# Fitting a minibinder to a DUF1488 domain

An exposed protein surface that mixes greasy side chains with polar groups poses a chemical problem. A binder has to cover the nonpolar parts closely while leaving any polar group it buries with a hydrogen-bond partner. Here that surface spans strands and loops of a DUF1488 domain-containing protein from Burkholderiaceae, and the binder is a helical minibinder of 94 residues.

Target sequence: MANPFGWLFVRDGNDVLFNMAYGNKAVQVRVTHEALCDALGSSGSMSGDEDAIINNRDQIFKIALAKANAGEGPPIVIRRADLAA

Starting binder: MILSKDQIEELIEFIVEMAAEQFGLSEDVESKILDEVTESFKKREGERSPEEFYSDMFDLLMRLFKENGFDNVDEKFVRAIIERAISEFIKENQ

A model of the two together, with the target as the first chain:
């Protein structure tokens, strides 16, 4: 049996949703299409989007945690501008 | 395709474990939901198609999450969890 506990990603329009641990609960994170394709190098396919998130997970989690700590409610949105230097 | 009793039991375990990870369920809640889902499917003995399992499992999980205080569970993730578990078993049976 393949490991079913890998990252679970859900399509929302052209964006991708996943859950991130935050304290004792999970919070939903949305990564925009523009962030995926323009900043993270995704092909735009679901597998390309998933790979883009996984390959950049440290950066994505850092940004999402900062937004959650600043009081942003779910879904926490990661946009192209958040990933630009 | 028809899911055997053993396949249903294995699917239940995978689905509940993944839900616990995805929604941050405590070990106590995970164990309680696992027991309740397992008993519910034993009560409805017999084999099921993947479509029947999906429908029954989705309805049951949404009810159990609500009963255990998880009113804000996103059904898109519940559907995705069940779909992934079924997809993995279909791949194994090819």
């Amino acid at each position: 049996m393949a490991n079913p506990f890998g990252w679970l990603f859900v399509r929302d329009g052209n964006d991708v949703l996943f859950n991130m641990a935050y304290g004792n609960k999970a919070v939903q994170v949305r990564v925009t299409h523009e962030a995926l394709c323009d900043a993270l190098g995704s092909s735009g396919s679901m597998s390309g989007d998933e790979d883009a998130i996984i390959n950049n997970r440290d950066q994505i989690f850092k940004i999402a945690l900062a937004k959650a700590n600043a009081g942003e409610g779910p879904p926490i949105v990661i946009r192209r501008a958040d990933l630009a230097a | 395709m028809i899911l055997s009793k053993d396949q249903i039991e294995e699917l239940i375990e995978f689905i509940v474990e993944m839900a616990a990870e995805q929604f941050g369920l405590s070990e106590d809640v995970e164990s309680k939901i696992l027991d309740e889902v397992t008993e519910s499917f034993k009560k409805r003995e017999g084999e099921r198609s993947p479509e029947e399992f999906y429908s029954d499992m989705f309805d049951l999980l949404m009810r159990l999450f609500k009963e255990n205080g998880f009113d804000n569970v996103d059904e898109k993730f519940v559907r995705a969890i069940i779909e992934r578990a079924i997809s993995e078993f279909i791949k194994e049976n090819q």

All structures and binding outcomes here are computed predictions, with no measured affinities behind them. Each trial alters the template, meaning the best design so far, and is judged against it. Target residues are always identified as such; all others belong to the binder.

## Trial 1: F77L

Q: Phe77, in helix 4, lies against the target's Leu8, Val10, Leu17, Phe18, Asn19 and Gln28. Does predicted binding rise after F77L?

A: No, it falls steeply, and the change is dropped. No reliable bound arrangement emerges. Leucine is also hydrophobic, but probably lacks the breadth to cover this patch of strands.

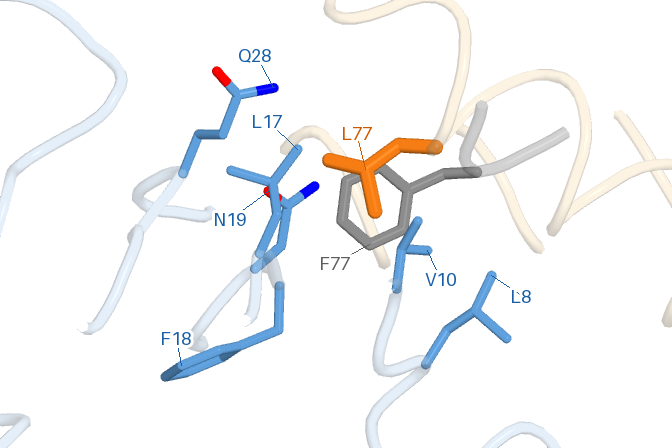
F77L beside target Leu8, Val10, Leu17, Phe18, Asn19 and Gln28, with the old side chain gray, the new one orange and target residues blue. Each close-up shows one of several predicted models, with close polar atoms joined by dashes; a bond that most other predictions lack is treated as absent in the text.

## Trial 2: E88D and E92A

Q: Neither Glu88 nor Glu92, in helix 4, makes lasting contact with the target. Do E88D and E92A together impair predicted binding?

A: No, it is left essentially intact, and the template stays. Asp88 and Ala92 also stay clear of the target, which likely explains the indifference.

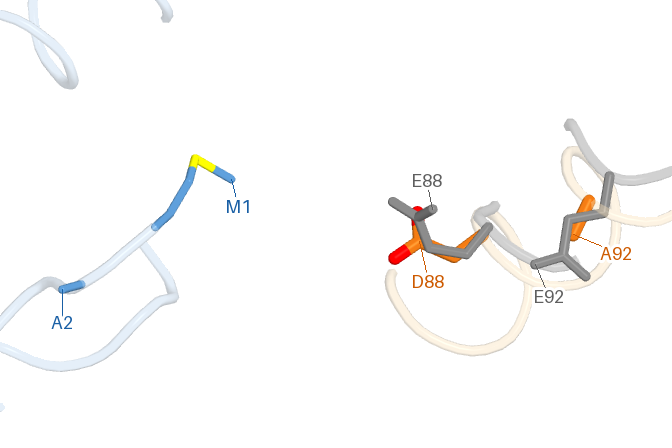
E88D and E92A, shown with target Met1 and Ala2.

## Trial 3: A85V

Q: Ala85, in helix 4, has no regular partner on the target. If we introduce A85V, should we expect the binder to improve?

A: Yes, improvement is expected, and A85V enters the template. Val85 grazes the target's Phe5. A larger nonpolar group may help cover that ring, though so light a contact is only a partial explanation.

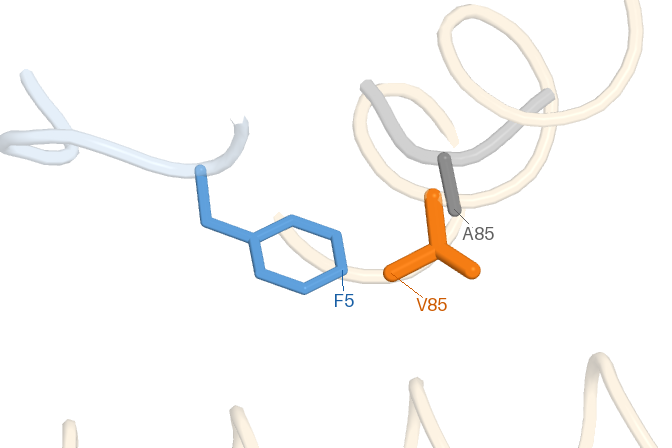
A85V, shown with target Phe5.

## Trial 4: G24V

Q: Gly24, in a binder loop, just brushes the target's Asn24 and Ala26. Does predicted binding rise after G24V?

A: Yes, it rises, and the change is kept. Val24 nestles against the target's Ala21, Asn24, Lys25 and Ala26, while the binder's Glu21 gains a hydrogen bond to target Asn3. Valine probably fills space that glycine leaves empty.

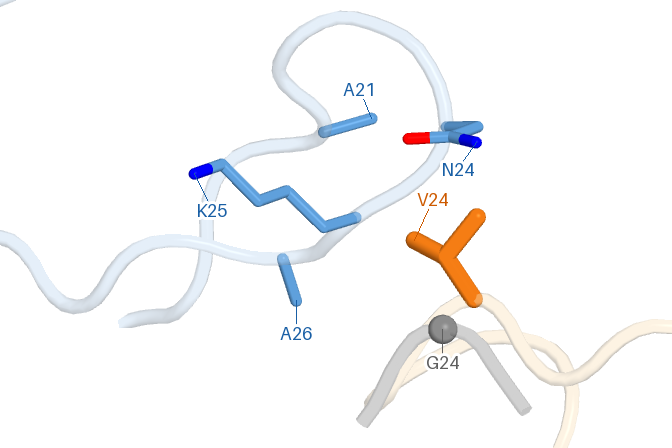
G24V, shown with target Ala21, Asn24, Lys25 and Ala26.

## Trial 5: F77S

Q: In this template, Phe77 covers the target's Val10, Leu17, Phe18, Asn19 and Gln28. Does F77S impair predicted binding?

A: Yes, severely, so Phe77 stays. The binder cannot be placed on the target with confidence. Small, polar serine presumably leaves the hydrophobic part of this patch uncovered.

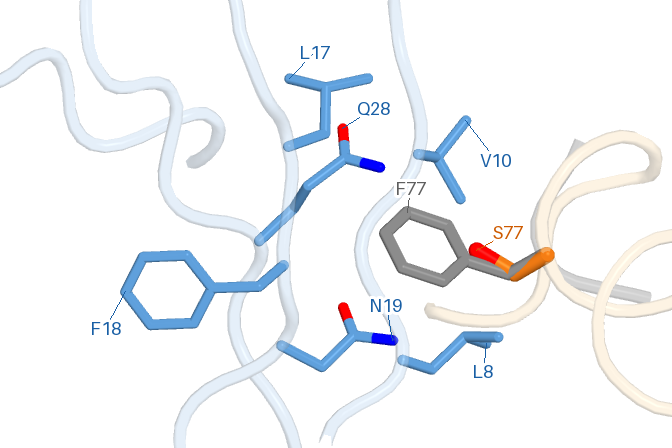
F77S, shown with target Leu8, Val10, Leu17, Phe18, Asn19 and Gln28.

## Trial 6: F77V and E88V

Q: Phe77 covers the same strands, and Glu88 now leans on the target's Phe5. If we introduce F77V and E88V, should we expect improvement?

A: No, expect a large decline; neither is kept. Again no trustworthy complex forms. Given the earlier replacements at position 77, losing the ring is the likely cause, but the effect of E88V cannot be separated.

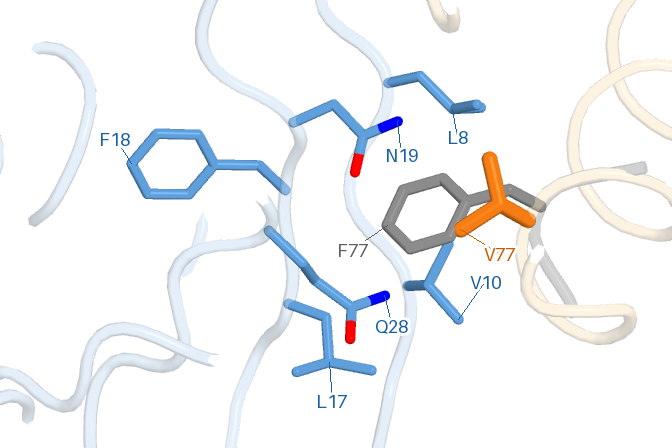
F77V, shown with target Leu8, Val10, Leu17, Phe18, Asn19 and Gln28.

## Trial 7: Q22L

Q: Gln22, in helix 1, rests on the target's Leu8 and hydrogen-bonds to target Asn19 through both backbone and side chain. Does predicted binding rise after Q22L?

A: No, it falls, and the template stands. Leu22 touches target Leu8 and Asn19 and keeps the backbone bond, but cannot make the side-chain one. Glu21 also loses its bond to target Asn3. The extra nonpolar contact apparently does not make up for these polar losses.

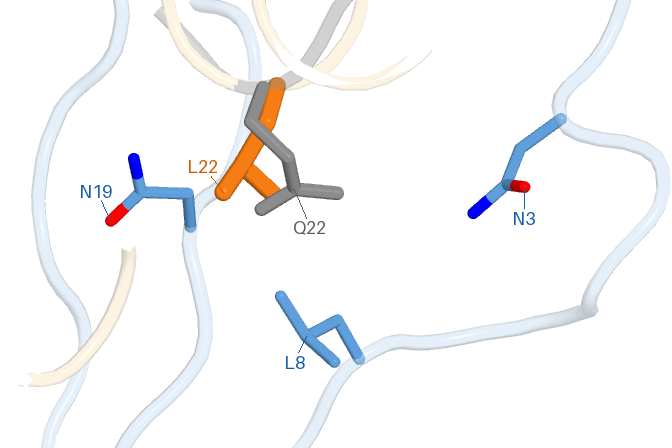
Q22L, shown with target Asn3, Leu8 and Asn19.

## Trial 8: Q22S and F23L

Q: Gln22 engages the target's Leu8 and Asn19, while Phe23, also in helix 1, skims target Asn19 and Ala26. Do Q22S and F23L impair predicted binding?

A: Yes, heavily, and both are discarded. Ser22 retains only the backbone bond to target Asn19, Leu23 keeps the same faint contacts, and Glu21 loses its bond to target Asn3. Serine seems too short to do glutamine's job, although F23L may share the blame.

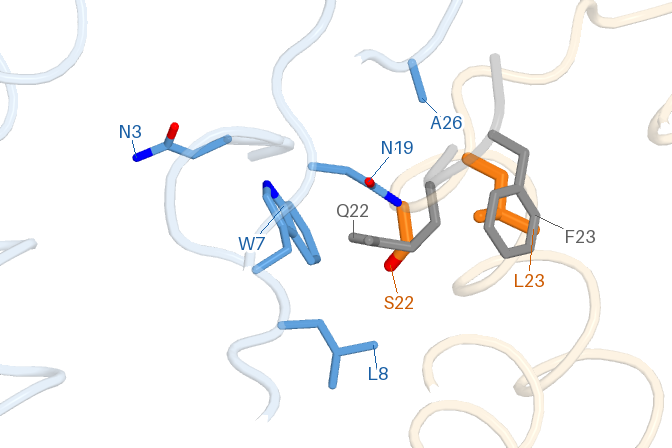
Q22S and F23L, shown with target Asn3, Trp7, Leu8, Asn19 and Ala26.

## Trial 9: K76G

Q: Lys76, in helix 4, lies along the target's Val10. If we introduce K76G, should we expect improvement?

A: No, expect a decline, so Lys76 remains. Gly76 hardly reaches target Val10. Lysine's hydrocarbon stem probably supplies useful nonpolar contact, and glycine also tends to weaken helices.

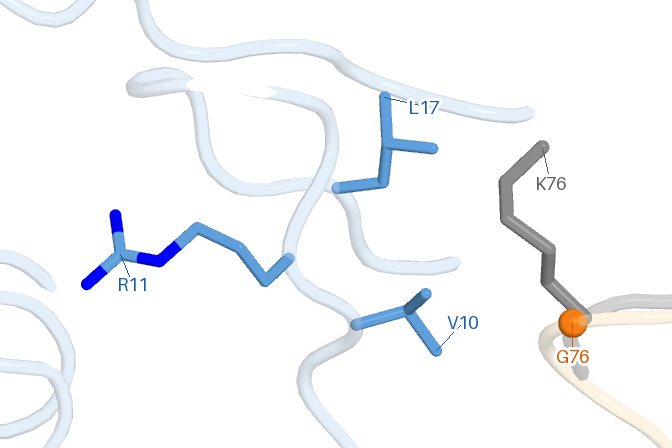
K76G, shown with target Val10, Arg11 and Leu17.

## Trial 10: R84Y

Q: Arg84, in helix 4, sits against the target's Phe5 and hydrogen-bonds to its backbone. Does predicted binding rise after R84Y?

A: No, it falls, and the change is set aside. Tyr84 makes only glancing contact with target Pro4, and the hydrogen bond is gone. Arginine's flexible chain and hydrogen-bond donors likely suit the loop's backbone carbonyls better than a rigid ring does.

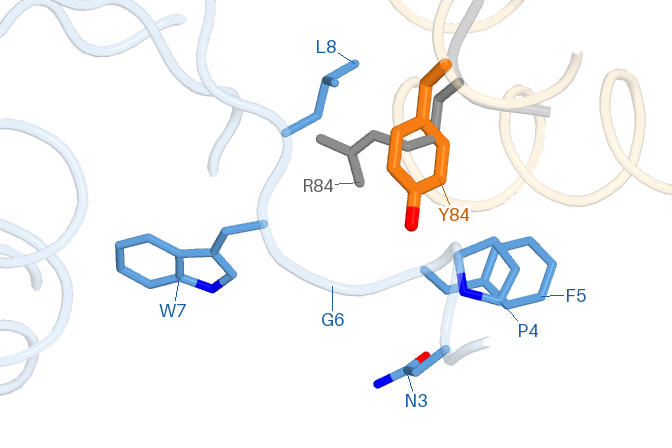
R84Y, shown with the target loop from Asn3 to Leu8.

## Trial 11: F14Y and E88W

Q: Phe14, in helix 1, and Glu88 both contact the target's Phe5. Do F14Y and E88W impair predicted binding?

A: No, they improve it, and both join the template. Tyr14 and Trp88 each meet target Phe5, while Glu21 loses contact with target Asn3. More aromatic surface around this greasy loop is a plausible reason, but neither change can be credited alone.

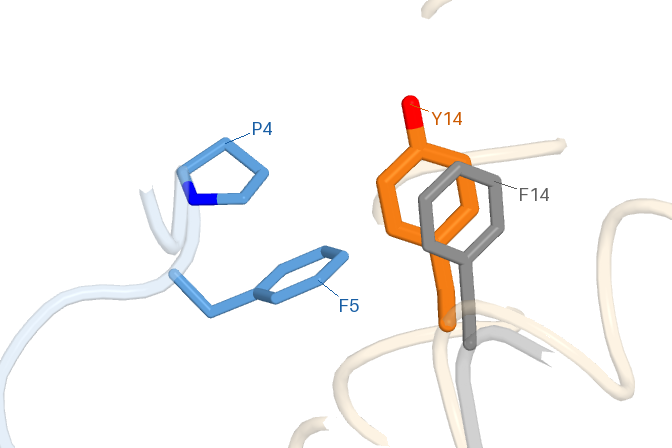
F14Y, shown with target Pro4 and Phe5.

## Trial 12: E17S

Q: Glu17, in helix 1, has no persistent contact with the target. If we introduce E17S, should we expect improvement?

A: No, expect no meaningful difference; the template keeps Glu17. Ser17 does not engage the target either, so there seems to be little to gain or lose.

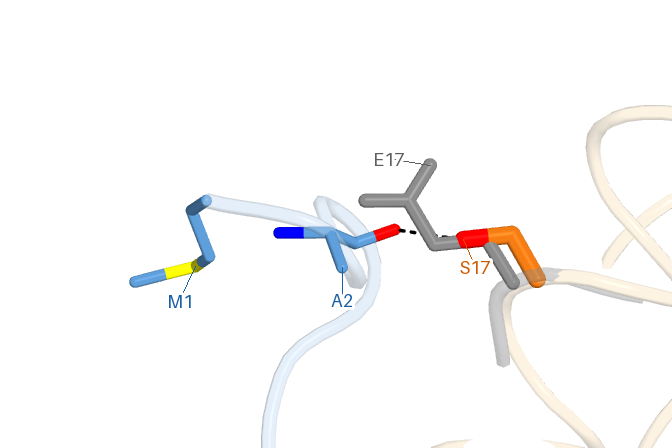
E17S, shown with target Met1 and Ala2.

## Trial 13: Q22Y and F77V

Q: Gln22 contacts the target's Leu8 and Asn19, and Phe77 spans target Val10, Leu17, Phe18, Asn19 and Gln28. Does predicted binding rise after Q22Y and F77V?

A: No, it plunges, and neither is carried forward. The binder finds no dependable position on the target. Every variant lacking Phe77 behaves this way, so the trial says little about Tyr22 itself.

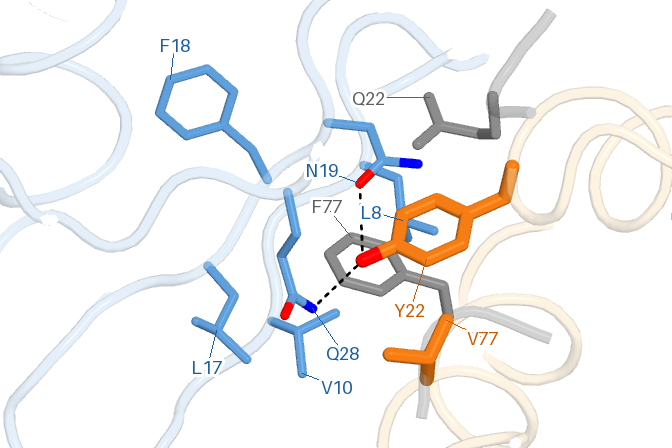
Q22Y and F77V, shown with target Leu8, Val10, Leu17, Phe18, Asn19 and Gln28.

## Trial 14: K76Y

Q: Lys76 still rests against the target's Val10. Does K76Y impair predicted binding?

A: Yes, it is impaired, and lysine stays. Tyr76 only brushes target Val10, although Phe77 regains contact with target Leu8. Since glycine and tyrosine both loosen the contact at position 76, a slender, flexible chain probably matters more than bulk.

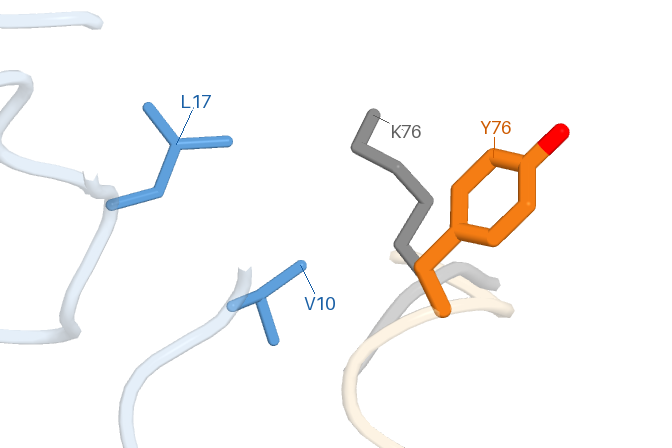
K76Y, shown with target Val10 and Leu17.

## Trial 15: E17W and F23L

Q: Glu17 stands clear of the target, and Phe23 lightly touches target Asn19 and Ala26. If we introduce E17W and F23L, should we expect improvement?

A: No, expect a large decline; both are dropped. Trp17 reaches the target's Asn3, Pro4 and Phe5, and Leu23 keeps the light contacts, but Gln22 loses its side-chain bond to target Asn19. Tryptophan may shift the binder, or Phe23 may support its fold. Both trials containing F23L fare badly, yet neither isolates it.

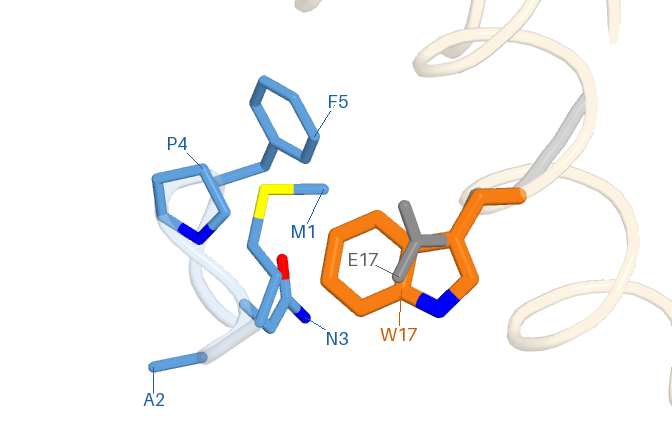
E17W, shown with the target stretch from Met1 to Phe5.

## Trial 16: R84Y with Tyr14 and Trp88 in place

Q: In the current template, Arg84 still touches the target's Phe5 and bonds to its backbone. Does predicted binding rise after R84Y here?

A: No, it falls again, and Arg84 is retained. Tyr84 does lie against target Phe5 this time, but makes no backbone bond, and Gln22 loses its side-chain bond to target Asn19. Ring contact appears unable to replace arginine's hydrogen bonding.

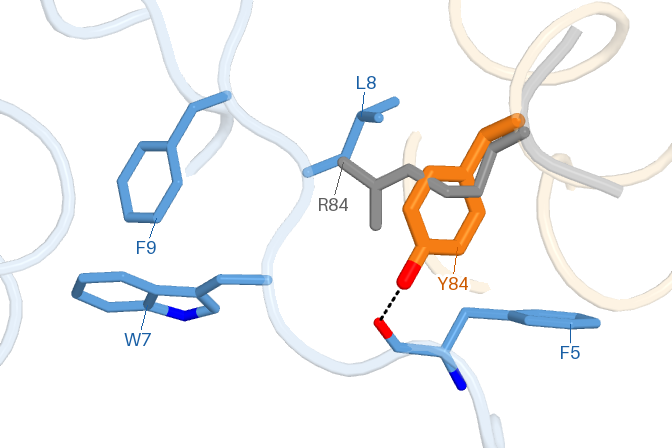
R84Y, shown with target Phe5, Trp7, Leu8 and Phe9.

## Trial 17: M18L and T38L

Q: Met18, in helix 1, contacts the target's Phe5 and Leu8, whereas Thr38, in helix 2, has no steady partner there. Do M18L and T38L impair predicted binding?

A: No, they improve it, and both are kept. Leu18 touches only target Phe5, and Leu38 stays off the interface. Glu17 now meets target Phe5, and Arg84 gains bonds to the backbone of target Pro4 and Trp7. Meanwhile Ile81 loses target Leu8, and Val85 loses target Phe5. The target loop may settle more favorably, or Leu38 may steady its helix; the two contributions cannot be separated.

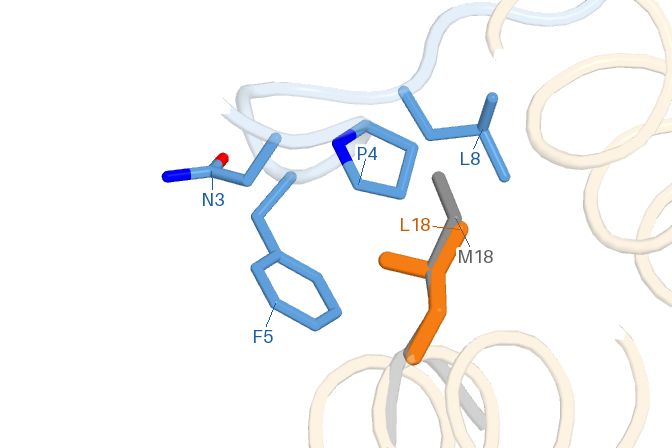
M18L, shown with target Asn3, Pro4, Phe5 and Leu8.

## What this target wants from a binder

The best design overall carries F14Y, M18L, G24V, T38L, A85V and E88W. It is predicted to bind far better than the starting binder, with a confidently modelled interface.

Final binder: MILSKDQIEELIEYIVELAAEQFVLSEDVESKILDEVLESFKKREGERSPEEFYSDMFDLLMRLFKENGFDNVDEKFVRAIIERVISWFIKENQ

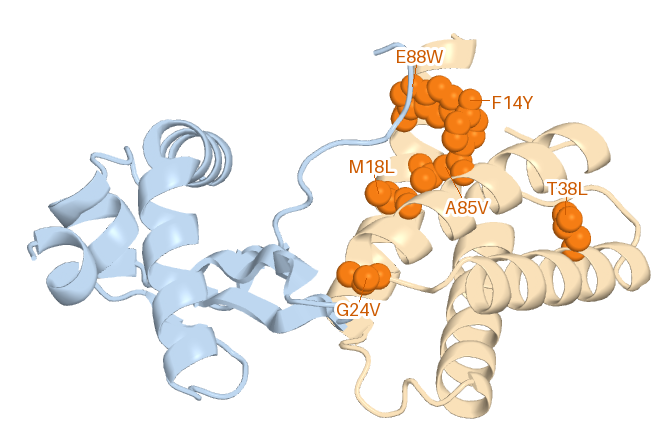
The final complex, with the target pale blue, the binder pale orange and side chains that differ from the start as orange spheres.

On the target's strands, the predictions favor a broad aromatic ring at binder position 77, where phenylalanine covers target Val10, Leu17, Phe18, Asn19 and Gln28. Beside it, they favor lysine's long stem at 76 against target Val10. Asp74 hydrogen-bonds to target Gln28 and Ala80 touches target Leu8, though neither is varied here. At position 24, a compact hydrophobic valine is preferred to glycine.

Around the target's N-terminal loop, the predictions favor nonpolar cover combined with bonds to the backbone. Tyr14 and Leu18 meet target Phe5, and Val85 meets target Pro4. Trp88 lies along target Ala2, Asn3 and Pro4 and bonds to the backbone of target Met1, while Arg84 bonds to the backbone of target Pro4 and Trp7. Glutamine is favored at 22, against target Leu8 and Asn19, although only its backbone hydrogen bond remains in the final model.

The predictions argue against smaller side chains at 77, glycine or tyrosine at 76, leucine at 22 and tyrosine at 84. They also counsel caution with F23L and its partners Q22S and E17W: added contact does not by itself mean better predicted binding.